# Minibinder side chains at a conjugal transfer protein interface

A site that mixes hydrophobic side chains, charged groups and exposed backbone poses a chemical problem: a binder has to cover the greasy parts without stranding polar groups away from water. The target here, a conjugal transfer protein from Gammaproteobacteria, presented such a surface across a loop, strands and helices.

Target sequence: MNDIDFTLCSVPMLYSRNKSKEYQERIIKKLTVLLAFMKTNDLLKANPFNSDGSLNKEFIIKKSDATADGVEMFKKVIPGWFSYLDKGGNIDNITRLEKGLEKIRKPA

Starting minibinder, 73 residues: NLEKDKEKAYTLTEKGRAVLRKGKKILSKEKRIAILKYIVRYAKRKGLEEMPAYFLGLAYIHDEELFNIVKNA

In silico complex, binder last:
Amino acid sequence: MNDIDFTLCSVPMLYSRNKSKEYQERIIKKLTVLLAFMKTNDLLKANPFNSDGSLNKEFIIKKSDATADGVEMFKKVIPGWFSYLDKGGNIDNITRLEKGLEKIRKPA
Amino acid sequence: NLEKDKEKAYTLTEKGRAVLRKGKKILSKEKRIAILKYIVRYAKRKGLEEMPAYFLGLAYIHDEELFNIVKNA
């Protein structure tokens, strides 16, 4: 019996929400920062980057592509970081991601 | 009609996102479940396989209780 391998993050779905060039560039930049952080911290099992280092704009992150900590990041931390960015936050400021991951990985 | 179905899928994606994020304040649990089940079933009927996976992911992230209810839709 196979459950649907549901989607945690879809670059193409987020990219196409708005056709503005400025919006699309912002989406690529923030997903690049996010997914590089997740790759570096062993939160992904798959590689969303092309061989030249750029983000694969067709990449879809399924639940099976994330570690358990990666899944928890999507549930507990990443939405808040996106909200911070939507309010004018600095995309290069990954402090919320770092502190959130530290919290997830702390023993009870 | 394939292009029209894709446009409807994107429109339903925005409605599904709104139900999961804002609908708790406006809609009853029963209405939210009915809307999400409809979206998932519509996408399955039209062969838009990525759309059910995406909505299940949205539910899982934002409202795990609804996820558990609609995952069997």
């Amino acid at each position: 019996m196979n459950d649907i391998d549901f989607t945690l993050c879809s670059v193409p779905m987020l990219y196409s929400r708005n056709k503005s060039k400025e919006y699309q560039e912002r989406i690529i930049k923030k997903l690049t920062v996010l997914l590089a952080f997740m790759k570096t911290n062993d939160l992904l099992k798959a590689n969303p980057f092309n061989s030249d280092g750029s983000l694969n704009k067709e990449f879809i992150i399924k639940k099976s592509d994330a570690t358990a900590d990666g899944v928890e990041m999507f549930k507990k931390v990443i939405p808040g970081w996106f909200s911070y960015l939507d309010k004018g936050g600095n995309i290069d400021n990954i402090t919320r991601l770092e502190k959130g991951l530290e919290k997830i990985r702390k023993p009870a | 009609n394939l292009e029209k179905d894709k446009e409807k899928a994107y429109t339903l994606t925005e409605k599904g996102r709104a139900v999961l994020r804002k609908g708790k304040k406006i809609l009853s649990k029963e209405k939210r479940i009915a809307i999400l089940k409809y979206i998932v079933r519509y996408a399955k009927r039209k062969g838009l396989e990525e759309m059910p996976a995406y909505f299940l992911g949205l539910a899982y992230i934002h409202d795990e209780e609804l996820f558990n209810i609609v995952k069997n839709a």

Binding was never measured, and all structures and outcomes here were predicted by computation. Each step altered the working design, meaning the best variant up to that point, and was compared with it.

## Helices 1 and 3 across the site

Ala53→Val came out behind the starting design in the prediction. In binder helix 3, Ala53 had formed a backbone-to-backbone hydrogen bond with Thr7 in the target's loop, whereas the valine variant could not be placed reliably. Valine branches right beside the main chain, which may have hindered the close approach that this bond needs.

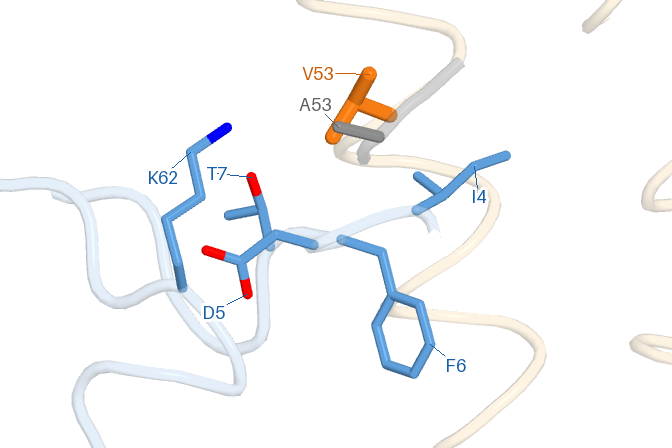
Binder Ala53→Val, with the old side chain in gray, the new one in orange and target residues including Phe6 and Thr7 in blue. In every panel, a dashed line is a polar contact in that particular model; only those that persist from model to model count as bonds in the text.

Tyr10→Trp/His62→Tyr came out ahead and became the working design. In binder helix 1, Tyr10 had rested on target Met13, and tryptophan extended that contact to Ser16 and Arg17. In helix 3, His62 had lacked a steady partner, while tyrosine lay against target Pro79. Aromatic faces suit both methionine and proline, so either change could have helped.

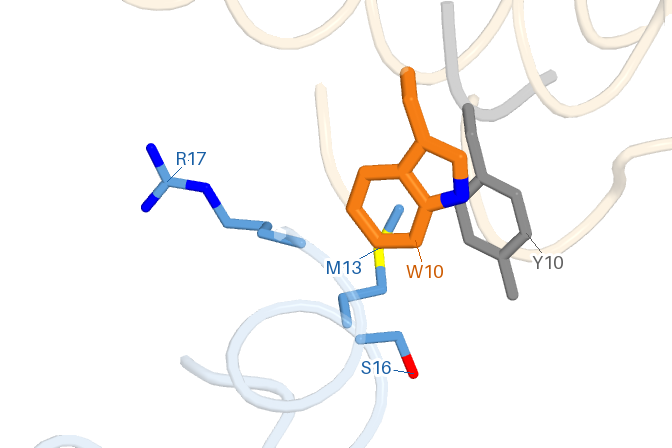
Binder Tyr10→Trp beside target Met13, Ser16 and Arg17.

With Arg17→Tyr/Ala53→Gln/Tyr60→Leu, the design fell far behind in the prediction. Binder Arg17 had sat near the target's own Arg17, Ala53 had bonded to target Thr7, and Tyr60 in helix 3 had spanned target Phe6, Val71 and Lys75. No dependable arrangement emerged afterwards. Losing the broad ring was a plausible cost, but the changes could not be separated.

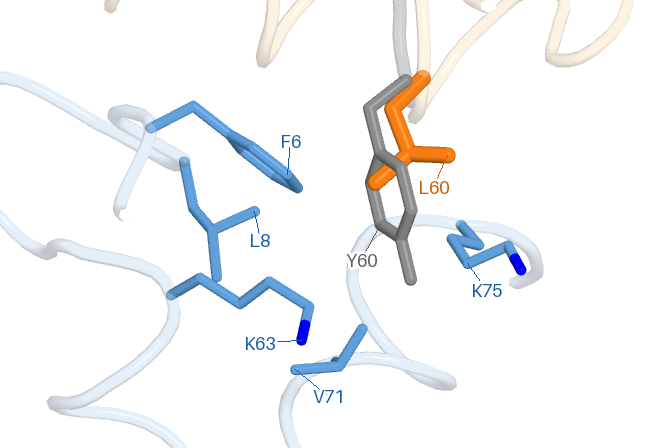
Binder Tyr60→Leu among target Phe6, Val71 and Lys75.

Tyr54→Phe, also in helix 3, finished behind the working design. The tyrosine had leaned on target Met13, and phenylalanine met Ser10 and Leu14 as well, so the contacts did not explain the result. The missing hydroxyl may have suited a partly wet edge of the interface.

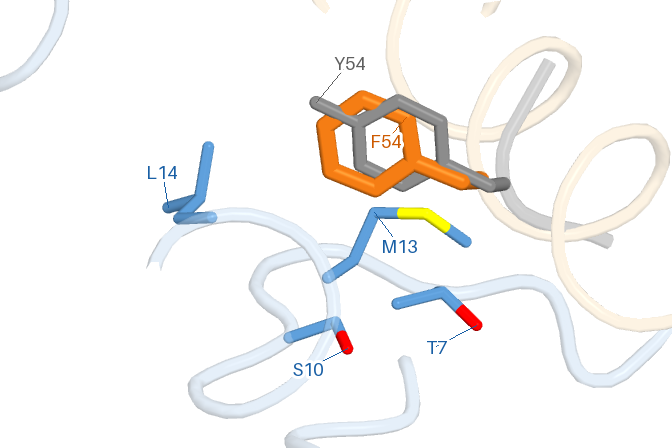
Binder Tyr54→Phe with target Ser10, Met13 and Leu14.

The prediction put Tyr60→Asp far behind. Without the ring that had joined target Phe6 in the loop to the helical Val71 and Lys75, the binder's position became uncertain. Aspartate was probably too short to cover this patch and too costly to strip of water.

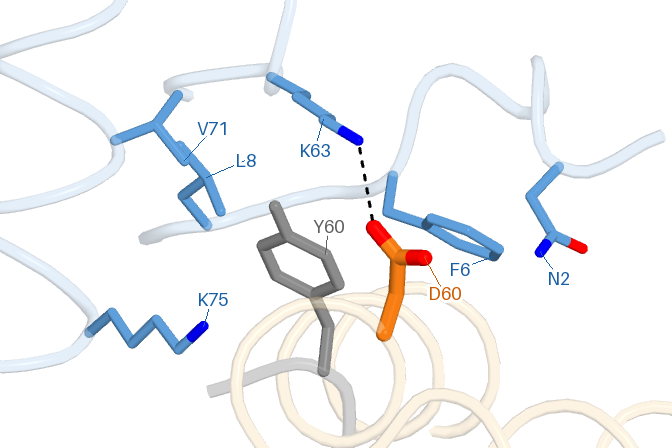
Binder Tyr60→Asp near target Phe6, Val71 and Lys75.

Thr13→Ile came out ahead and was carried forward. This helix 1 position had touched target Met13 in the starting design, but in this comparison neither residue held a steady contact. The interface offered no explanation, though isoleucine may have supported the binder's own helix better.

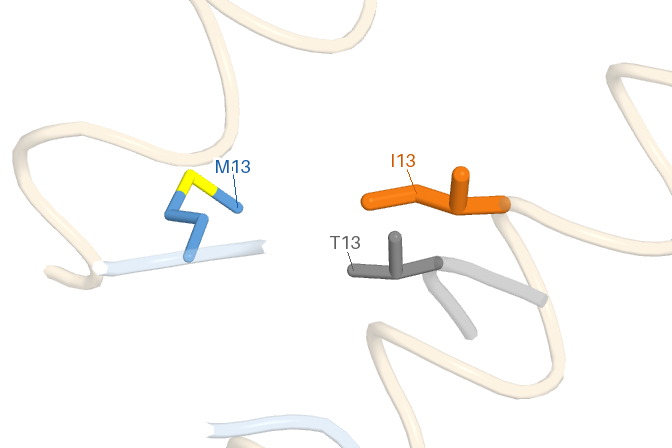
Binder Thr13→Ile shown with target Met13.

## The hydrophobic surface and the loop edge

Ile61→Leu/Phe67→Val/Lys71→Gln landed far behind in the prediction. In helix 3, leucine kept isoleucine's contacts with target Leu8 and Phe74 and added Lys75. In helix 4, valine still met target Phe6, and glutamine settled against Ile4, which lysine had only grazed. Further contacts appeared elsewhere, leaving the setback without an obvious cause. Perhaps a small valine could not match the fit between phenylalanine rings.

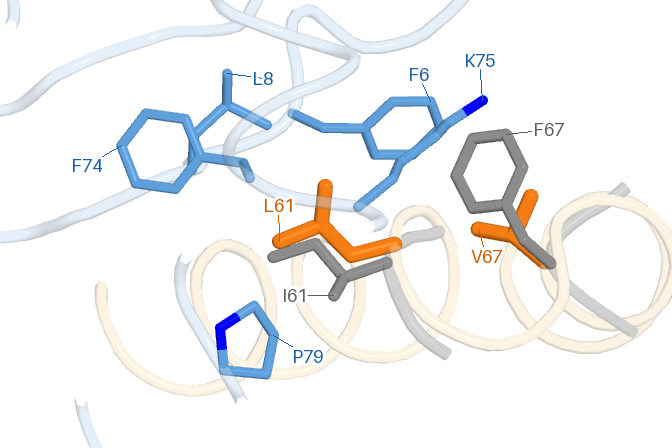
Binder Ile61→Leu/Phe67→Val with target Phe6, Leu8, Phe74 and Lys75.

Trp10→Ala/Tyr54→Asp also came out far behind. Both binder rings had covered target Met13, with tryptophan reaching target Arg17 too, and without them no convincing complex formed in the model. Uncovering the methionine and bringing a charge near it could each have contributed.

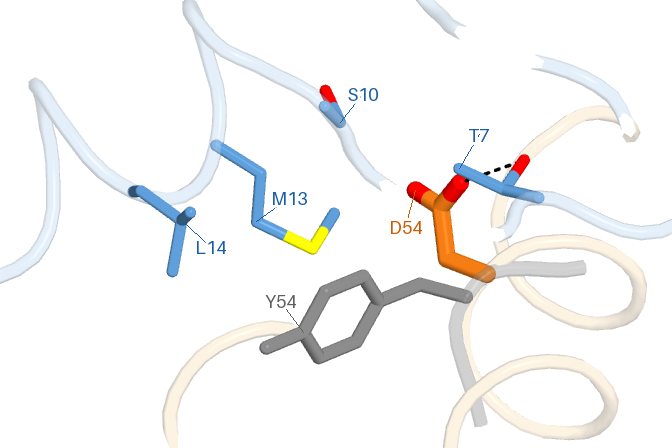
Binder Tyr54→Asp beside target Ser10, Met13 and Leu14.

Pro52→Arg moved ahead in the prediction and joined the working design. Proline had made no consistent target contact, and arginine only brushed target Ile4. Meanwhile binder Tyr54 gained contact with target Leu14, and binder Glu50 lost its salt bridge to target Lys62. The benefit may have been indirect, with removal of the rigid proline letting the early part of helix 3 settle differently.

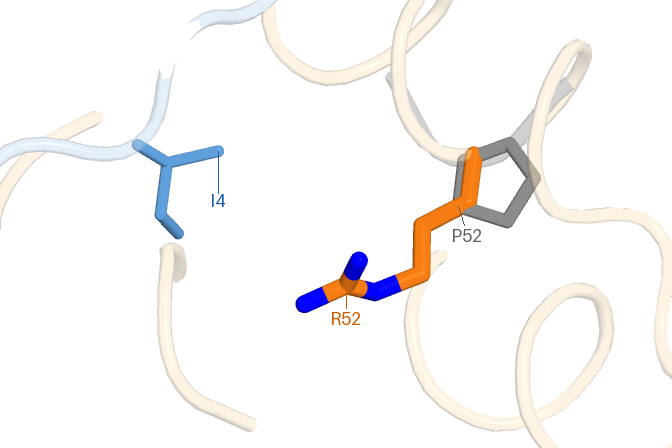
Binder Pro52→Arg next to target Ile4.

Arg21→His/Leu56→Trp/Asn72→Phe came out about level and was not kept. Binder position 21 had no regular partner either way. Tryptophan in helix 3 firmed up leucine's glancing contacts with target Ile4 and Phe6, and phenylalanine in the binder's tail pressed more fully on Ile4 than asparagine had. In this combination, more hydrophobic bulk against the loop brought no net benefit.

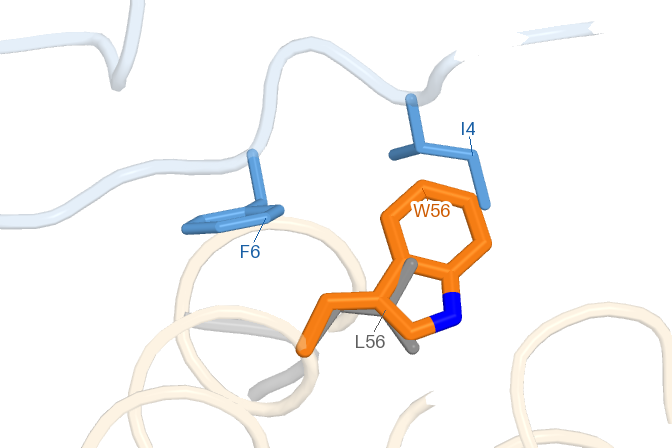
Binder Leu56→Trp against target Ile4 and Phe6.

## Salt bridges and backbone pairing

Glu64→Ile fell behind in the prediction. The glutamate in binder helix 4 had formed a salt bridge with target Lys75, while isoleucine found no lasting contact. This suggested that the position's value lay in meeting the lysine's charged tip, which a hydrocarbon cannot do.

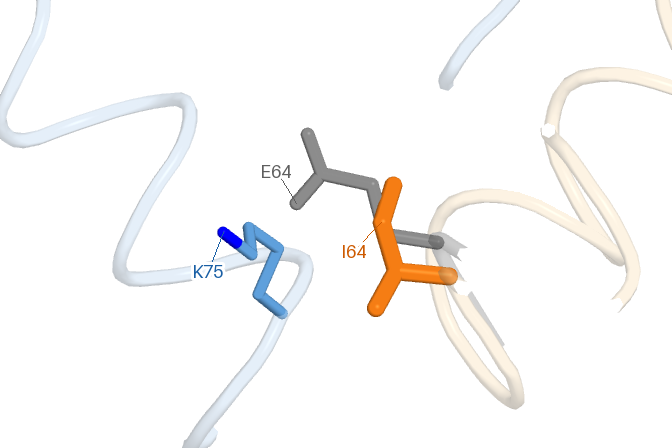
Binder Glu64→Ile near target Lys75.

The step Glu14→Asp/Gly57→Thr/Tyr60→Phe ended far behind. Aspartate preserved the salt bridge to target Arg17, and phenylalanine retained target Phe6, Val71 and Lys75, though not Lys63. Where glycine had skimmed target Phe6 and Thr7, threonine pressed against them and Leu8 and hydrogen-bonded to the Thr7 backbone. Binder Ala53 lost its own bond to that backbone, and binder Ile61 lost target Leu8. The added side chain may have wedged helix 3 out of register, although no change was tested alone.

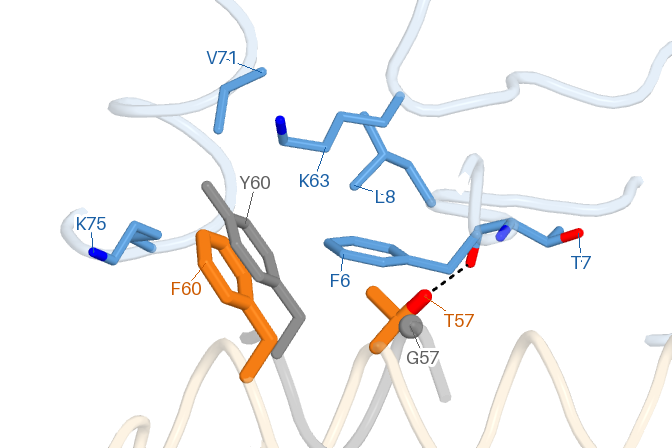
Binder Gly57→Thr/Tyr60→Phe with target Phe6, Thr7, Leu8, Val71 and Lys75.

Trp10→Tyr/Glu50→Gln/Ala53→Leu came out ahead in the prediction, and all three changes were kept. The restored tyrosine met target Met13 and Ser16 in place of Met13 and Arg17, while position 50 traded a faint contact with target Met13 for one with Ile60. Leucine preserved the backbone bond to target Thr7 and added contact with Phe6. Unlike valine, it branches farther from the main chain, which may have left room for that bond, but the gain belonged to the set.

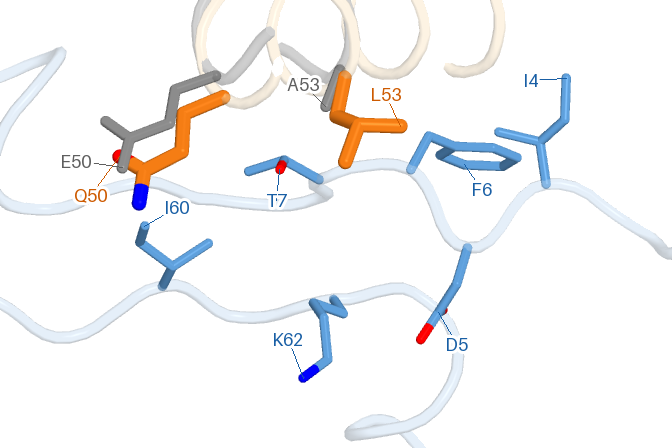
Binder Glu50→Gln/Ala53→Leu with target Phe6, Thr7 and Ile60.

## Helix 3 and its flanks

Arg17→Lys/Ile61→Lys/Lys71→Arg left the variant behind the working design. Binder position 17 remained a positive charge near target Arg17. Lys61 still lay against target Phe74 but replaced hydrophobic contact with Leu8 by a hydrogen bond to its backbone. Position 71 left target Ile4 for a salt bridge with Asp3. The new polar bonds apparently did not repay the lost packing.

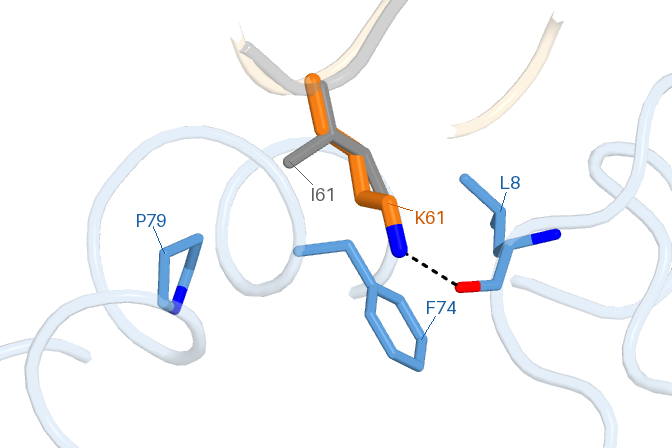
Binder Ile61→Lys among target Leu8, Phe74 and Pro79.

On its own, Ile61→Asp came out far behind in the prediction. Aspartate gave up target Leu8 and Phe74 and touched Lys75 instead. The disturbance spread, as binder Tyr60 lost target Val71 and binder Tyr62 lost target Pro79. Isoleucine therefore seemed to seat this whole turn of helix 3 in a way that a short, charged residue could not.

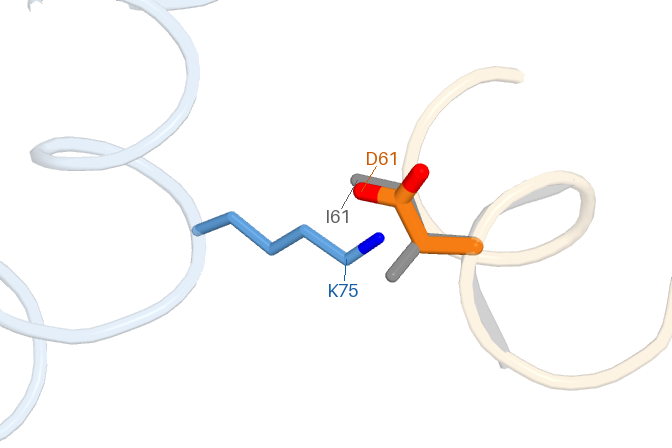
Binder Ile61→Asp beside target Lys75, with the old binder laid onto the new pose.

For Arg21→Asp/Tyr60→Lys, the predicted result was again far behind. Position 21 lost a marginal contact with target Ser83. Lysine held on to target Phe6 but not Val71 or Lys75, and binder Ile61 and Tyr62 parted from target Leu8 and Pro79, respectively. A thin, positive chain was probably a poor substitute for a ring near target lysines.

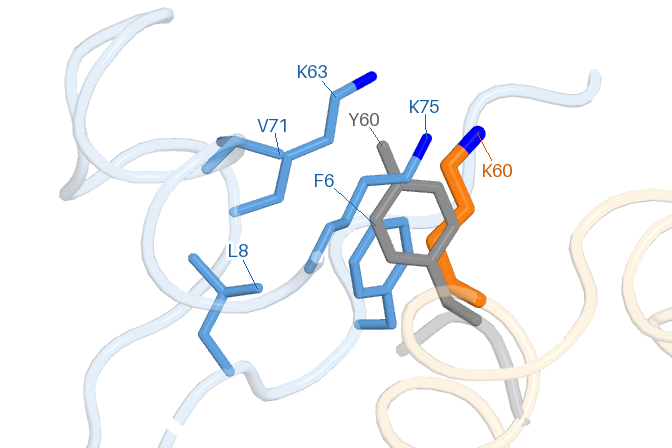
Binder Tyr60→Lys with target Phe6, Lys63, Val71 and Lys75.

Leu53→Arg/Ile61→Asp/Tyr62→Trp dropped far behind. Arginine exchanged leucine's contacts at target Phe6 and Thr7 for contact with Ile4 and a hydrogen bond to the Asp5 backbone. Aspartate formed a salt bridge with target Lys75 but abandoned Leu8 and Phe74, and tryptophan lost Pro79. Since Ile61→Asp had been very costly alone, the effect of the other changes remained unclear.

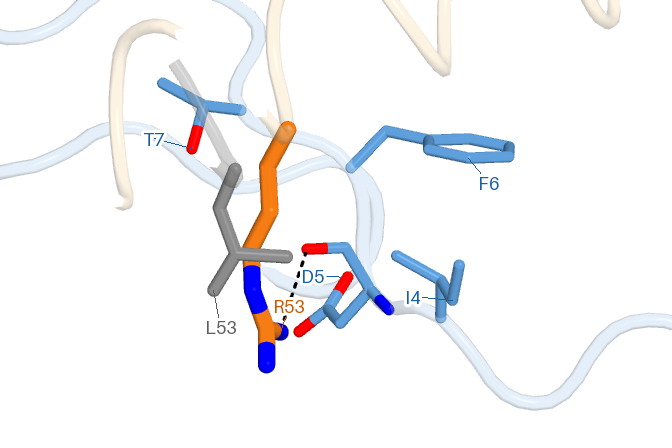
Binder Leu53→Arg along target Ile4, Asp5, Phe6 and Thr7.

Arg17→Ala ran roughly even with the working design and was not adopted. It removed the binder's positive charge from beside target Arg17 and made no contact of its own, while binder Tyr10 switched from resting on target Ser16 to hydrogen-bonding with it. Any repulsion between the arginines was presumably mild, perhaps screened by water or offset by binder Glu14.

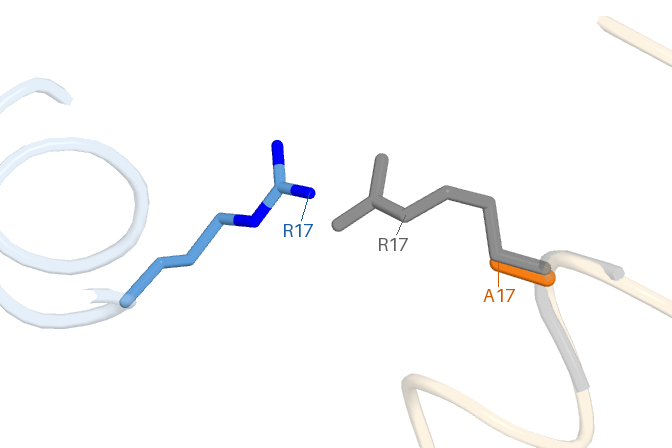
Binder Arg17→Ala opposite target Arg17.

Tyr60→Glu came out far behind in the prediction. Glutamate gained a salt bridge to target Lys63 but surrendered the ring's contacts with Phe6, Val71 and Lys75. Complementary charge seemed unable to replace cover over this patch.

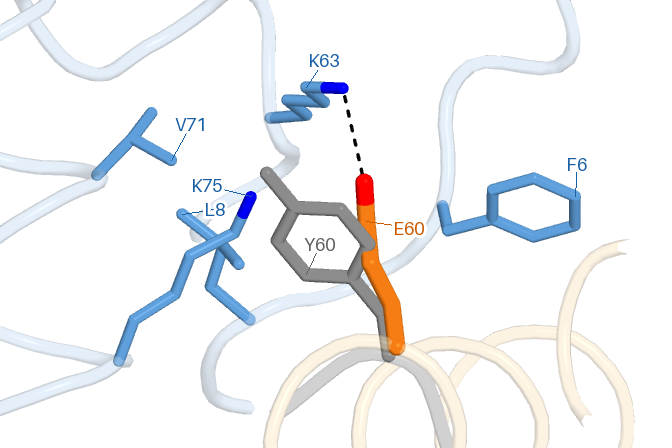
Binder Tyr60→Glu among target Phe6, Lys63, Val71 and Lys75.

## The interface as a whole

The best design overall carried Thr13→Ile/Glu50→Gln/Pro52→Arg/Ala53→Leu/His62→Tyr, with position 10 back at tyrosine. It came out far ahead of the start in the prediction, and its interface was modelled with confidence.

Final sequence: NLEKDKEKAYTLIEKGRAVLRKGKKILSKEKRIAILKYIVRYAKRKGLEQMRLYFLGLAYIYDEELFNIVKNA

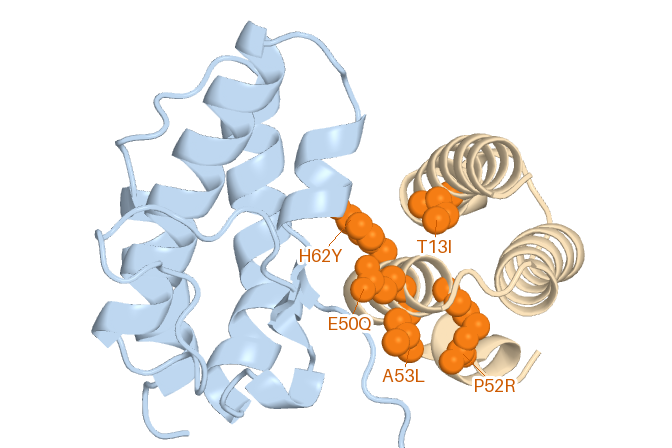
The final complex, with the target in pale blue, the binder in pale orange and the side chains that differ from the start as orange spheres.

The predictions favored an interface carried by binder helix 3, with tyrosine at 60 across target Phe6, Val71 and Lys75, and isoleucine at 61 against target Leu8 and Phe74. At 53 they favored a residue that kept the backbone bond to target Thr7, as alanine and leucine could. Around this core, the leading designs placed an aromatic ring at 10 and tyrosine at 54 on target Met13, tyrosine at 62 on target Pro79, and phenylalanine at 67 on target Phe6. Binder Glu64 and Glu14 paired with target Lys75 and Arg17, respectively, though only Glu64 was tested alone.

The predictions disfavored charge at binder positions 60 and 61, even when it brought a new salt bridge or hydrogen bond. They also went against valine at 53, loss of the hydroxyl at 54 or the acid at 64, and, less certainly, added bulk at Gly57.